Scientist: The target is translation initiation factor IF-3 from Acinetobacter baumannii: MKQPDRNQQQGAKSNRPAINDEIRAKEVRLVGADGEQKGIVSLNEALRAAEDADLDLVEIVANAEPPVCKIMDYNKHLFDLKQKQKDAKKKQHQVQVKEIKLRPATDVGDYQVKLRAILKFLEEGNKVKITLRFRGREMAHQQLGLAQLQKIEADVAELGVVEQAPKMEGRQMGMLLGPKKKK

The starting nanobody, numbered sequentially, is: EVQLLESGGGEVQPGGSLRLSCAASGFSFRRYLMSWYRQAPGKQREWVSTIGNGGLKIYAESVKGRFTISRDNAKNTLYLQMSSLRAEDTAVYYCAALSFNGDYDPDNPLAVITYWGQGTLVTVKP

The predicted pose of the binder on its target:
Amino acid sequence: MKQPDRNQQQGAKSNRPAINDEIRAKEVRLVGADGEQKGIVSLNEALRAAEDADLDLVEIVANAEPPVCKIMDYNKHLFDLKQKQKDAKKKQHQVQVKEIKLRPATDVGDYQVKLRAILKFLEEGNKVKITLRFRGREMAHQQLGLAQLQKIEADVAELGVVEQAPKMEGRQMGMLLGPKKKK
Amino acid sequence: EVQLLESGGGEVQPGGSLRLSCAASGFSFRRYLMSWYRQAPGKQREWVSTIGNGGLKIYAESVKGRFTISRDNAKNTLYLQMSSLRAEDTAVYYCAALSFNGDYDPDNPLAVITYWGQGTLVTVKP
């Protein structure tokens, strides 16, 4: 639903408050730009006060009796609301941790498939846990697993950083990658 | 061109300590995994320890808790601090550099090593 404009023929309710000439009440409870309660005044007095301050009169509580209006810079108010929504959205964003499993001697083809998946997850803003599991005789080749993790670190360097260096936990060697911030 | 020169070997009594060094040149030391191997008389060369370029240290079970590997990338030098030495630690100790290229053969695990040093002898007297 697009915001209505003064010249639109639709009667549909807008997301935005009534401002200036859009306000219909005869009296309003006026709040100054500094938050000062100025009491109940006529609409004309409120409009004059906003005009004298070179600001807008904005109906912030339309369902009150009388409606509550505030003097403010409406464009700046819209900008500030967009910033608050953006900040709240960032706080709700959850970084997922994706797991990619390798063997100590992964062949070239399988390595490339896994590498593409790692790069995609990092590009999407996720963390990636790389896990190598050693089985039976493979425990004797821990240095190959470490070499493979270091190759991955080098291959993802443009999109990711090591957040947890390689370490052994039982029969597994693990490393945690995180996405780089955009420049 | 490429050189790995070990030093610090010698004779020591049981329970003693030695520090081995390996001076590296001719390649990009910081980009390689560095390892120590050892070879006792009449036996095959065996892995002792590896340190990654990020600092993760891994050890063969027989030396865990007694040996400490370290590296100084500014000096292109690998170290092995050996303590609580035993007669079975008697061997020639080799410095080795590894850059994984995908050429792994489980029947010949030493083939993954790119560069070898000449070795330094450690003797633990009875």
């Amino acid at each position: 639903m697009k915001q209505p404009d003064r010249n639109q023929q639709q009667g549909a309710k807008s997301n935005r408050p009534a401002i200036n000439d859009e306000i219909r009440a005869k009296e309003v409870r006026l709040v100054g730009a500094d938050g000062e309660q100025k009491g109940i005044v006529s609409l004309n007095e409120a409009l004059r006060a906003a005009e004298d301050a070179d600001l807008d009169l904005v109906e912030i509580v339309a369902n009150a009796e009388p409606p509550v209006c505030k003097i403010m810079d409406y464009n700046k108010h819209l900008f500030d609301l967009k910033q608050k929504q953006k900040d709240a959205k960032k706080k709700q964003h959850q970084v997922q941790v994706k797991e990619i499993k390798l063997r100590p001697a992964t062949d070239v083809g399988d390595y490339q498939v896994k590498l593409r998946a790692i790069l995609k997850f990092l590009e999407e803003g996720n963390k990636v846990k790389i896990t190598l599991r050693f089985r039976g005789r493979e425990m004797a080749h821990q240095q190959l697993g470490l070499a493979q993790l270091q190759k991955i670190e080098a291959d993802v360097a443009e999109l990711g950083v090591v957040e947890q260096a390689p370490k052994m936990e039982g029969r597994q060697m693990g490393m945690l990658l995180g996405p780089k911030k955009k420049k | 061109e490429v050189q790995l020169l070990e030093s610090g070997g010698g004779e020591v009594q049981p329970g003693g300590s030695l520090r081995l060094s390996c001076a590296a040149s001719g390649f990009s030391f910081r980009r390689y995994l560095m390892s120590w191997y050892r070879q006792a008389p009449g036996k095959q060369r065996e892995w002792v320890s590896t340190i990654g370029n990020g600092g993760l240290k891994i050890y063969a079970e027989s030396v865990k808790g007694r040996f400490t590997i370290s590296r100084d990338n500014a000096k292109n030098t690998l170290y092995l601090q050996m303590s609580s030495l035993r007669a079975e630690d008697t061997a020639v100790y080799y410095c080795a550099a590894l850059s994984f290229n995908g050429d792994y053969d489980p029947d010949n695990p030493l083939a993954v090593i790119t560069y070898w040093g000449q070795g330094t002898l450690v003797t633990v007297k009875p």

All structures and outcomes here are computed predictions about the interface, not measurements.

Evaluate leucine 33 to tyrosine with isoleucine 58 to serine in the binder. Leu33 rests against target Leu146, Ala147 and Gln150, and Ile58 against target Gln142 and Gln143.

Colleague: It probably underperforms the parent sequence, our best design so far, by a wide margin. No reliable pose emerges. Both aliphatic side chains may matter for fit, but their effects can't be separated.

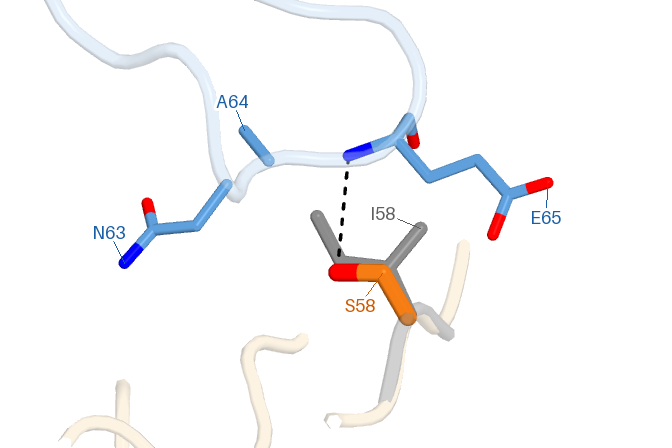
Isoleucine 58 to serine near target Asn63, Ala64 and Glu65 (blue), with the old side chain (gray) overlaid on the pose of the new (orange). Each close-up shows one of several predicted models, with close polar atoms joined by dashes; the discussion ignores those that don't recur across predictions.

Scientist: Characterise asparagine 53 to leucine, leucine 98 to tyrosine, phenylalanine 100 to tyrosine and valine 112 to lysine. The originals touch target Gln150, Gln143, Ala147 and Leu144, respectively.

Colleague: Predicted binding is about unchanged, though the pose moves. Leu53 keeps the backbone hydrogen bond to target Gln150, Tyr100 also bonds to that glutamine, and Tyr98 meets target Leu144 and Ala147. Losses may offset this: Lys112 has no steady partner, and binder Ser35 and Tyr37 stop bonding to target Gln143.

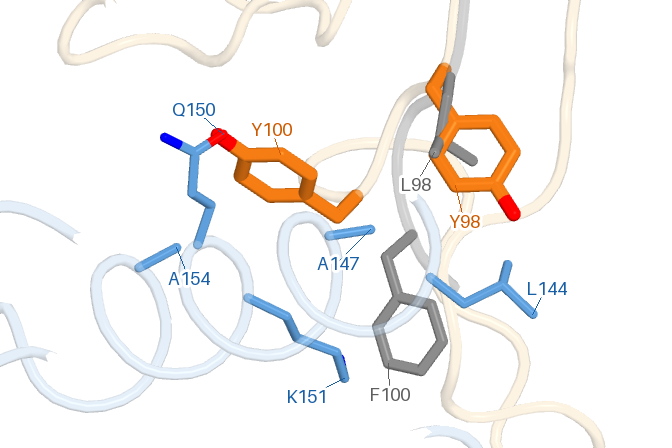
Phenylalanine 100 to tyrosine and leucine 98 to tyrosine, near target Leu144, Ala147 and Gln150.

Scientist: Would ordering serine 35 to alanine with proline 109 to tyrosine give me a better binder? Ser35 hydrogen-bonds to target Gln143, while Pro109 has no lasting contact.

Colleague: No, a far worse one is predicted, with no dependable placement. Either the missing hydroxyl or a change in the CDR3 loop's shape could be responsible.

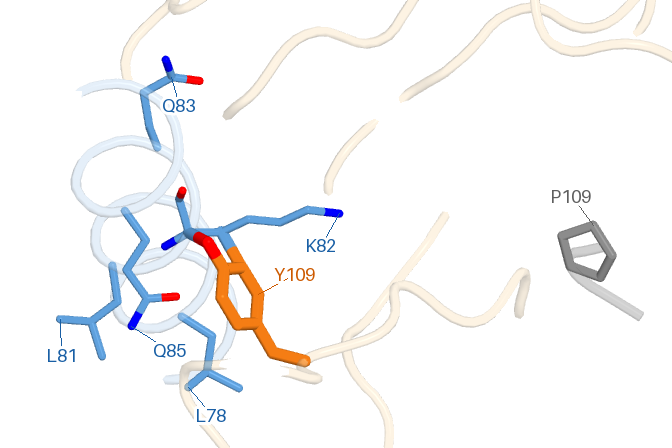
Proline 109 to tyrosine, overlaid near target Leu78, Leu81 and Lys82.

Scientist: How does binding shift, if at all, with asparagine 53 to threonine, leucine 56 to proline, isoleucine 58 to valine and tyrosine 104 to leucine? Their current target partners include Gln150, Pro166, Gln142 and Leu144, respectively.

Colleague: It shifts sharply downward in the prediction. The pose is too uncertain for contacts to explain why.

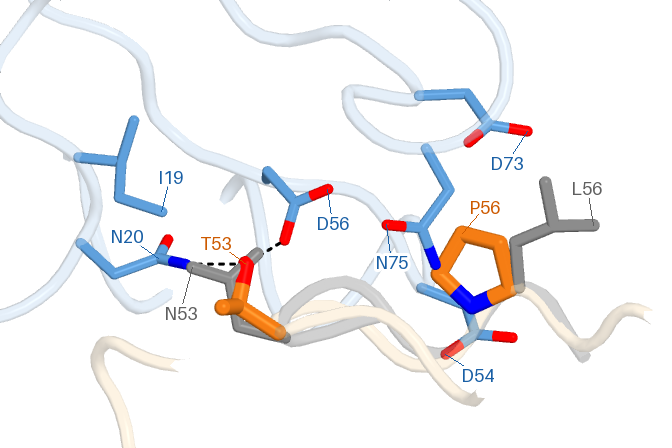
Leucine 56 to proline and asparagine 53 to threonine, overlaid near target Ile19, Asp54 and Asp73.

Scientist: Tell me plainly whether serine 35 to leucine, glycine 52 to phenylalanine, isoleucine 58 to glutamine and tyrosine 104 to asparagine help or harm. Ser35 and Ile58 contact target Gln143, Gly52 grazes target Leu146, and Tyr104 lies against target His141 and Leu144.

Colleague: They harm predicted binding severely, leaving no trustworthy pose. Crowding where small residues sat, or lost nonpolar packing, may contribute.

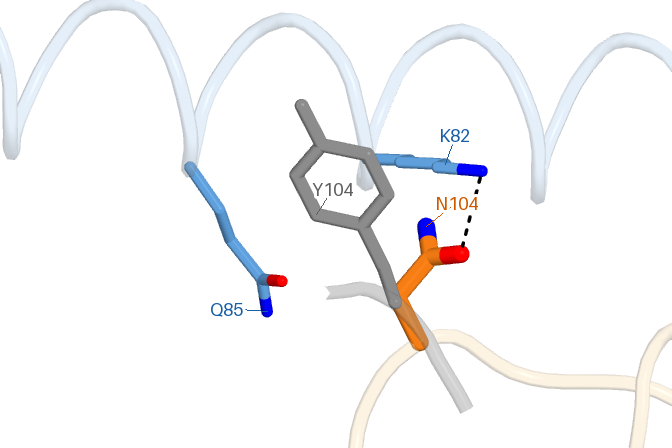
Tyrosine 104 to asparagine, overlaid near target Lys82 and Gln85.

Scientist: Is binding enhanced by serine 35 to tyrosine, leucine 56 to aspartate, isoleucine 58 to serine and leucine 98 to phenylalanine? Leu56 touches target Leu146, Pro166, Lys167 and Met173, and the others all meet target Gln143.

Colleague: No, it is predicted to be greatly diminished, without a settled pose. Rebuilding that glutamine's surroundings while putting a charge beside a largely nonpolar patch may be too disruptive.

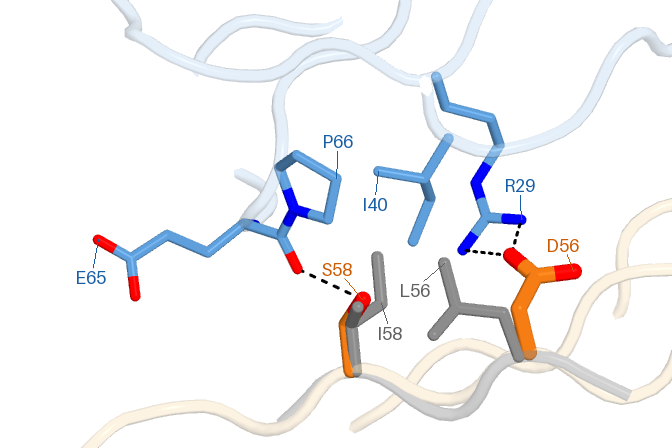
Leucine 56 to aspartate and isoleucine 58 to serine, overlaid near target Arg29, Ile40 and Glu65.

Scientist: Evaluate phenylalanine 100 to isoleucine, aspartate 105 to serine and isoleucine 113 to valine. Only Phe100 has a steady contact, with target Ala147.

Colleague: This probably outperforms the parent sequence, and all three mutations carry forward. Ile100 lies against target Gln150 and Lys151, Ser105 brushes target Leu144, and Val113 has no steady partner. Binder Asn101 gains a hydrogen bond to target Lys151, while binder Ser35 and Thr50 lose theirs to target Gln143. CDR3 may sit better along the target helix.

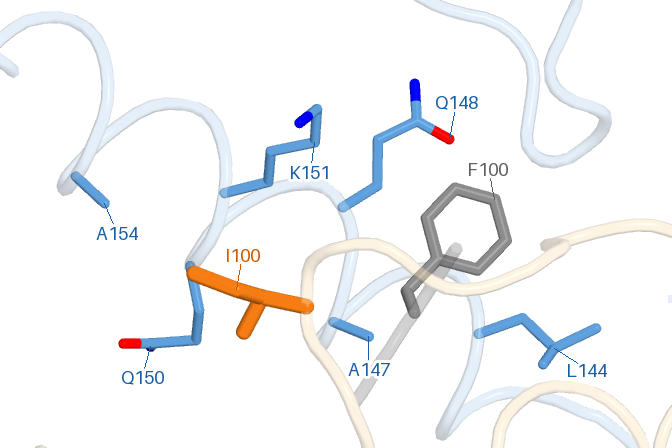
Phenylalanine 100 to isoleucine, near target Ala147, Gln150 and Lys151.

Scientist: Characterise asparagine 53 to glutamine, isoleucine 100 to histidine and asparagine 101 to tryptophan. Asn53 bonds to target Gln150, Asn101 to target Lys151, and Ile100 touches both.

Colleague: Impaired binding is predicted. Gln53 keeps its bond and Trp101 spreads across target Thr106, Tyr111 and the helix, but His100 only grazes target Ala147. Tryptophan's added surface may not repay the lost packing and lysine bond.

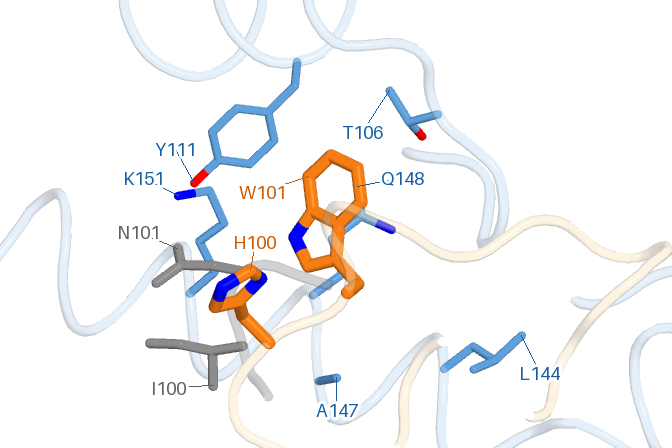
Asparagine 101 to tryptophan and isoleucine 100 to histidine, near target Tyr111, Ala147 and Lys151.

Scientist: Would isoleucine 100 to phenylalanine with serine 105 to aspartate give me a better binder? Ile100 contacts target Gln150 and Lys151, and Ser105 skims target Leu144.

Colleague: No, an equivalent one is expected, so the parent sequence stays. Phe100 reaches target Tyr111, Ala147, Gln148 and Lys151, while Asp105 loses touch. This trial differs from the start only by Val113, suggesting that valine supports the earlier gain, though no direct contact explains how.

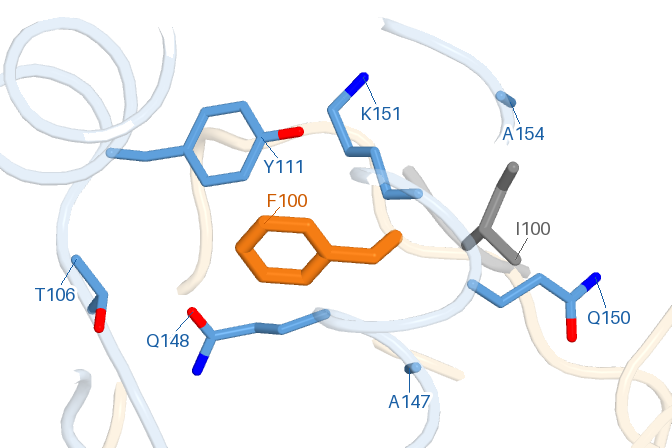
Isoleucine 100 to phenylalanine, near target Tyr111, Gln148 and Lys151.

Scientist: Can you tell me how binding shifts with isoleucine 58 to valine and asparagine 101 to tyrosine? Ile58 touches target Gln142, Gln143, Leu146 and Met173, and Asn101 bonds to target Lys151.

Colleague: Predicted binding hardly shifts, and neither is kept. The shorter Val58 retains only target Gln142, while Tyr101 leans on target Lys151 and hydrogen-bonds to target Asp155. Gains and losses may cancel.

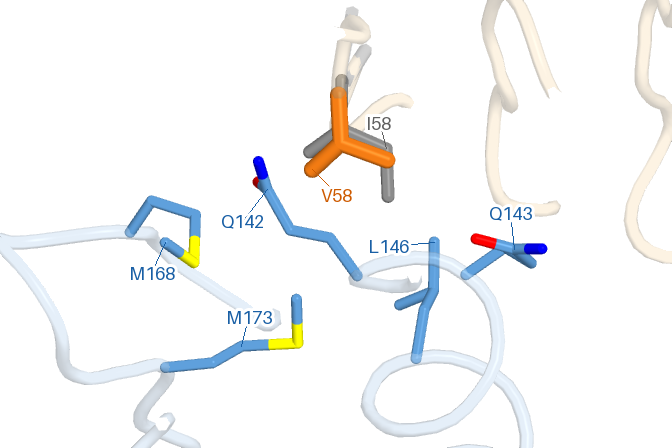
Isoleucine 58 to valine, near target Gln142, Leu146 and Met173.

Scientist: Plainly, does that same pair help or harm alongside leucine 56 to proline and tyrosine 104 to leucine? Leu56 meets target Leu146, Pro166 and Lys167. Tyr104 now covers target Thr106, Ala147, Gln148 and Lys151.

Colleague: The combination harms modelled binding badly, and no credible pose remains. Since the pair alone is tolerated, the additions seem incompatible with this background.

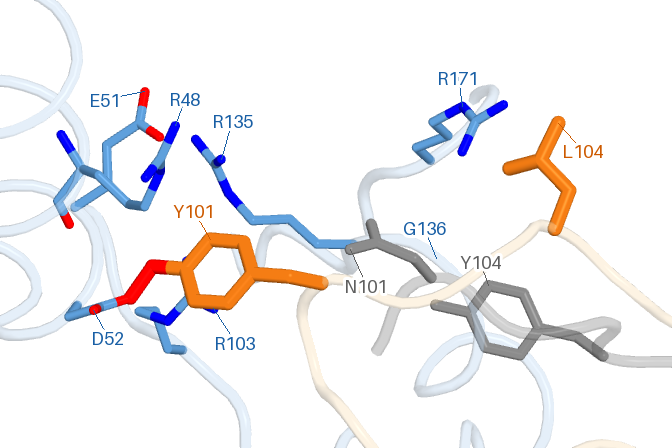
Tyrosine 104 to leucine and asparagine 101 to tyrosine, overlaid near target Arg48, Arg103 and Arg135.

Scientist: Is binding enhanced by serine 99 to tyrosine with tyrosine 104 to serine? Ser99 just reaches target Ala147, part of the patch under Tyr104.

Colleague: No, it is slightly diminished in the prediction. Tyr99 only brushes target Gln150 and Ala154, and Ser104 only skims target Pro104, Ala105 and Leu144. Serine is probably too small to replace the ring's packing.

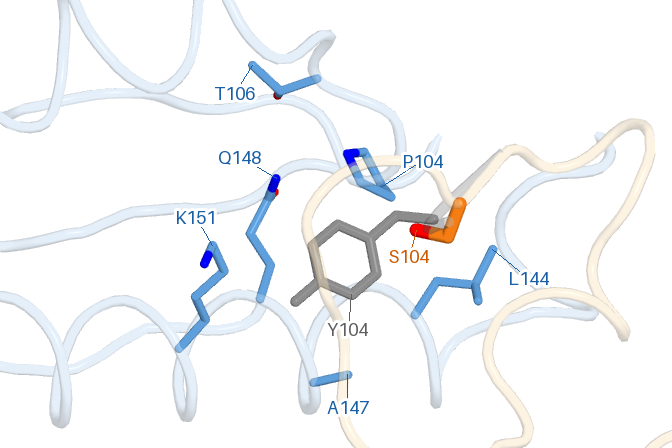
Tyrosine 104 to serine, near target Pro104, Leu144 and Gln148.

Scientist: Evaluate asparagine 101 to aspartate, serine 105 to methionine and proline 109 to tyrosine. Asn101 bonds to target Lys151, Ser105 grazes target Leu144, and Pro109 now rests on target His141.

Colleague: It probably underperforms the parent sequence. Asp101 forms a salt bridge with target Lys151, Met105 has no stable contact, and Tyr109 meets target Arg137, His141 and Leu144 while bonding to target Glu138's backbone. But the pose moves, and binder Thr50 and Ile58 leave target Gln143, which may outweigh those gains.

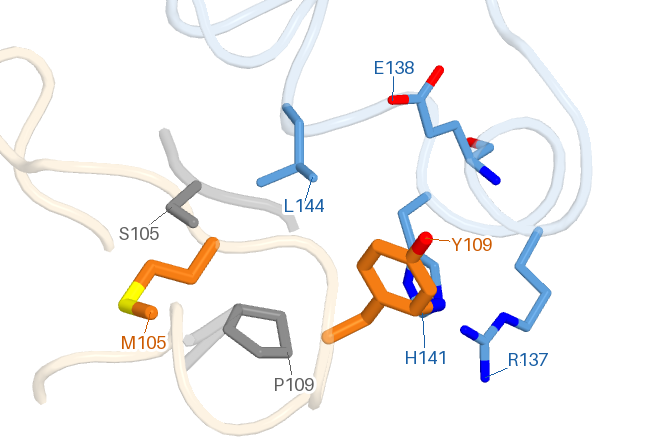
Proline 109 to tyrosine and serine 105 to methionine, near target Arg137, Glu138 and His141.

Scientist: Characterise asparagine 53 to threonine with tyrosine 104 to leucine. Asn53 bonds to target Gln150, and Tyr104 spans target Thr106 and the helix.

Colleague: Improved binding is predicted, and both join the parent sequence. Thr53 packs against target Gln150, bonding through both backbone and side chain. Leu104 keeps target Ala147, Gln148 and Lys151, so that packing apparently needs no ring. The fuller hold on the glutamine may help, although neither mutation is tested alone.

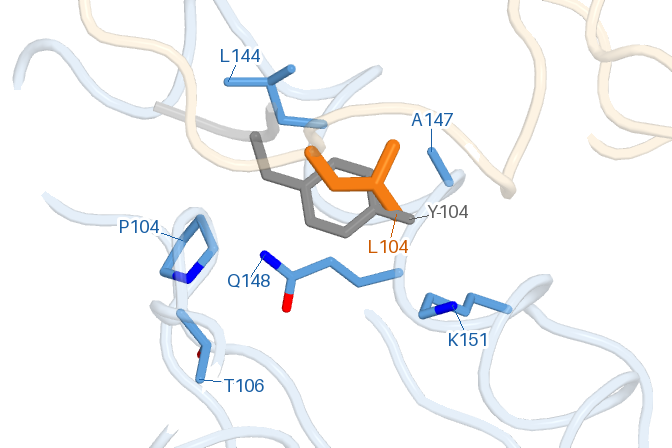
Tyrosine 104 to leucine, near target Ala147, Gln148 and Lys151.

Scientist: Would ordering leucine 56 to proline, isoleucine 58 to valine, aspartate 107 to glutamate and leucine 110 to alanine give me a better binder? The first two share target Leu146 and Met173, while the others lack steady contacts.

Colleague: Yes, a better one is predicted, and all four are kept. Pro56 retains target Leu146 and Pro166, Val58 retains target Gln142, and Glu107 and Ala110 remain unengaged. These reduced contacts don't explain the gain.

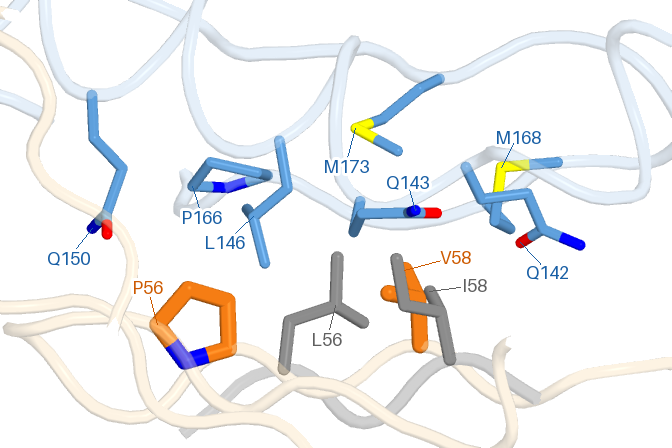
Isoleucine 58 to valine and leucine 56 to proline, near target Gln142, Leu146 and Pro166.

Scientist: How does binding shift, if at all, with leucine 33 to tyrosine, glycine 52 to phenylalanine and proline 109 to threonine? Leu33 touches target Leu146 and Ala147, Gly52 skims target Leu146 and Gln150, and Pro109 meets target His141.

Colleague: Computed binding shifts far downward, with no reliable pose. Aromatic rings at 33 and 52 may crowd the helix, consistent with their earlier trials, but neither is isolated.

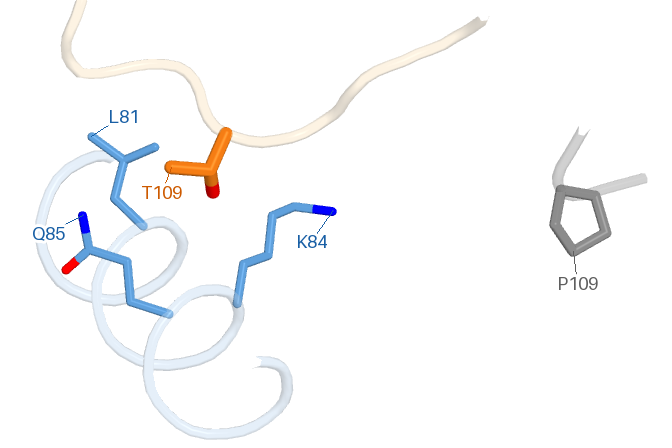
Proline 109 to threonine, overlaid near target Leu81, Lys84 and Gln85.

Scientist: Tell me plainly whether proline 56 to serine with threonine 114 to asparagine helps or harms. Pro56 touches target Leu146 and Pro166, and Thr114 has no regular partner.

Colleague: Neither, really, by prediction, so the parent sequence stands. Ser56 gives up target Leu146 but hydrogen-bonds to target Pro166's backbone, plausibly an even trade. Asn114 gains no contact.

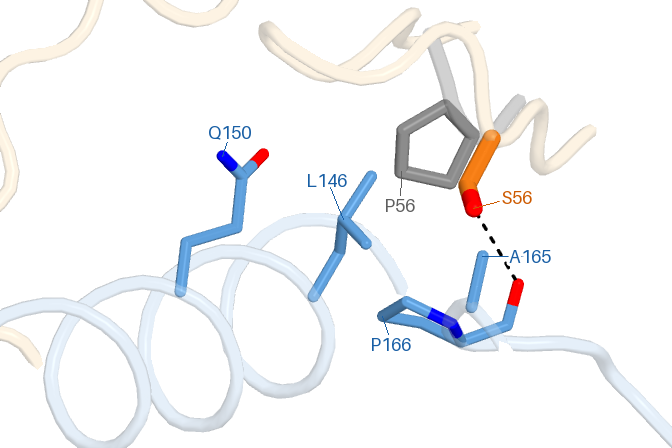
Proline 56 to serine, near target Leu146 and Pro166.

Scientist: Which design is best overall?

Colleague: This one, with a confidently modelled interface and far better predicted binding than the start: EVQLLESGGGEVQPGGSLRLSCAASGFSFRRYLMSWYRQAPGKQREWVSTIGTGGPKVYAESVKGRFTISRDNAKNTLYLQMSSLRAEDTAVYYCAALSINGDLSPENPAAVVTYWGQGTLVTVKP

It carries Thr53, Pro56, Val58, Ile100, Leu104, Ser105, Glu107, Ala110 and Val113.

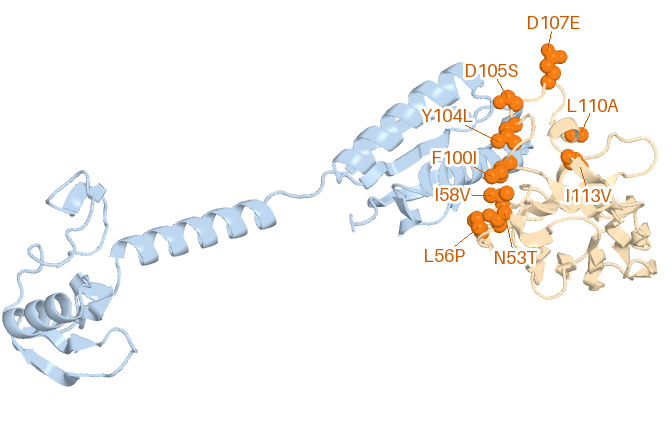
The final complex, with the target pale blue, the binder pale orange and the mutated side chains as orange spheres.

Scientist: What does this target want from a binder?

Colleague: The predictions favor moderate-sized nonpolar side chains along the target helix from Gln142 to Lys151, with hydrogen bonds to its glutamines. Binder Leu33, Ile100, Leu104 and Val112 supply packing. Binder Tyr37 bonds to target Gln143, which binder Trp47, Thr50 and Leu98 surround. Binder Thr53 bonds to target Gln150, and binder Tyr59's backbone to target Gln142, which binder Val58 also touches. At the edges, binder Pro56 and Pro109 meet target Pro166 and His141, respectively. Binder position 56 also tolerates serine, and 100 tolerates phenylalanine.

They disfavor combinations that put aromatics at binder positions 33 or 52, or replace binder Ser35 or Pro109, though none of these is tested singly. Background matters too: Thr53, Pro56, Val58 and Leu104 together sharply lower predicted binding in the starting nanobody, yet all belong to the design the predictions favor most.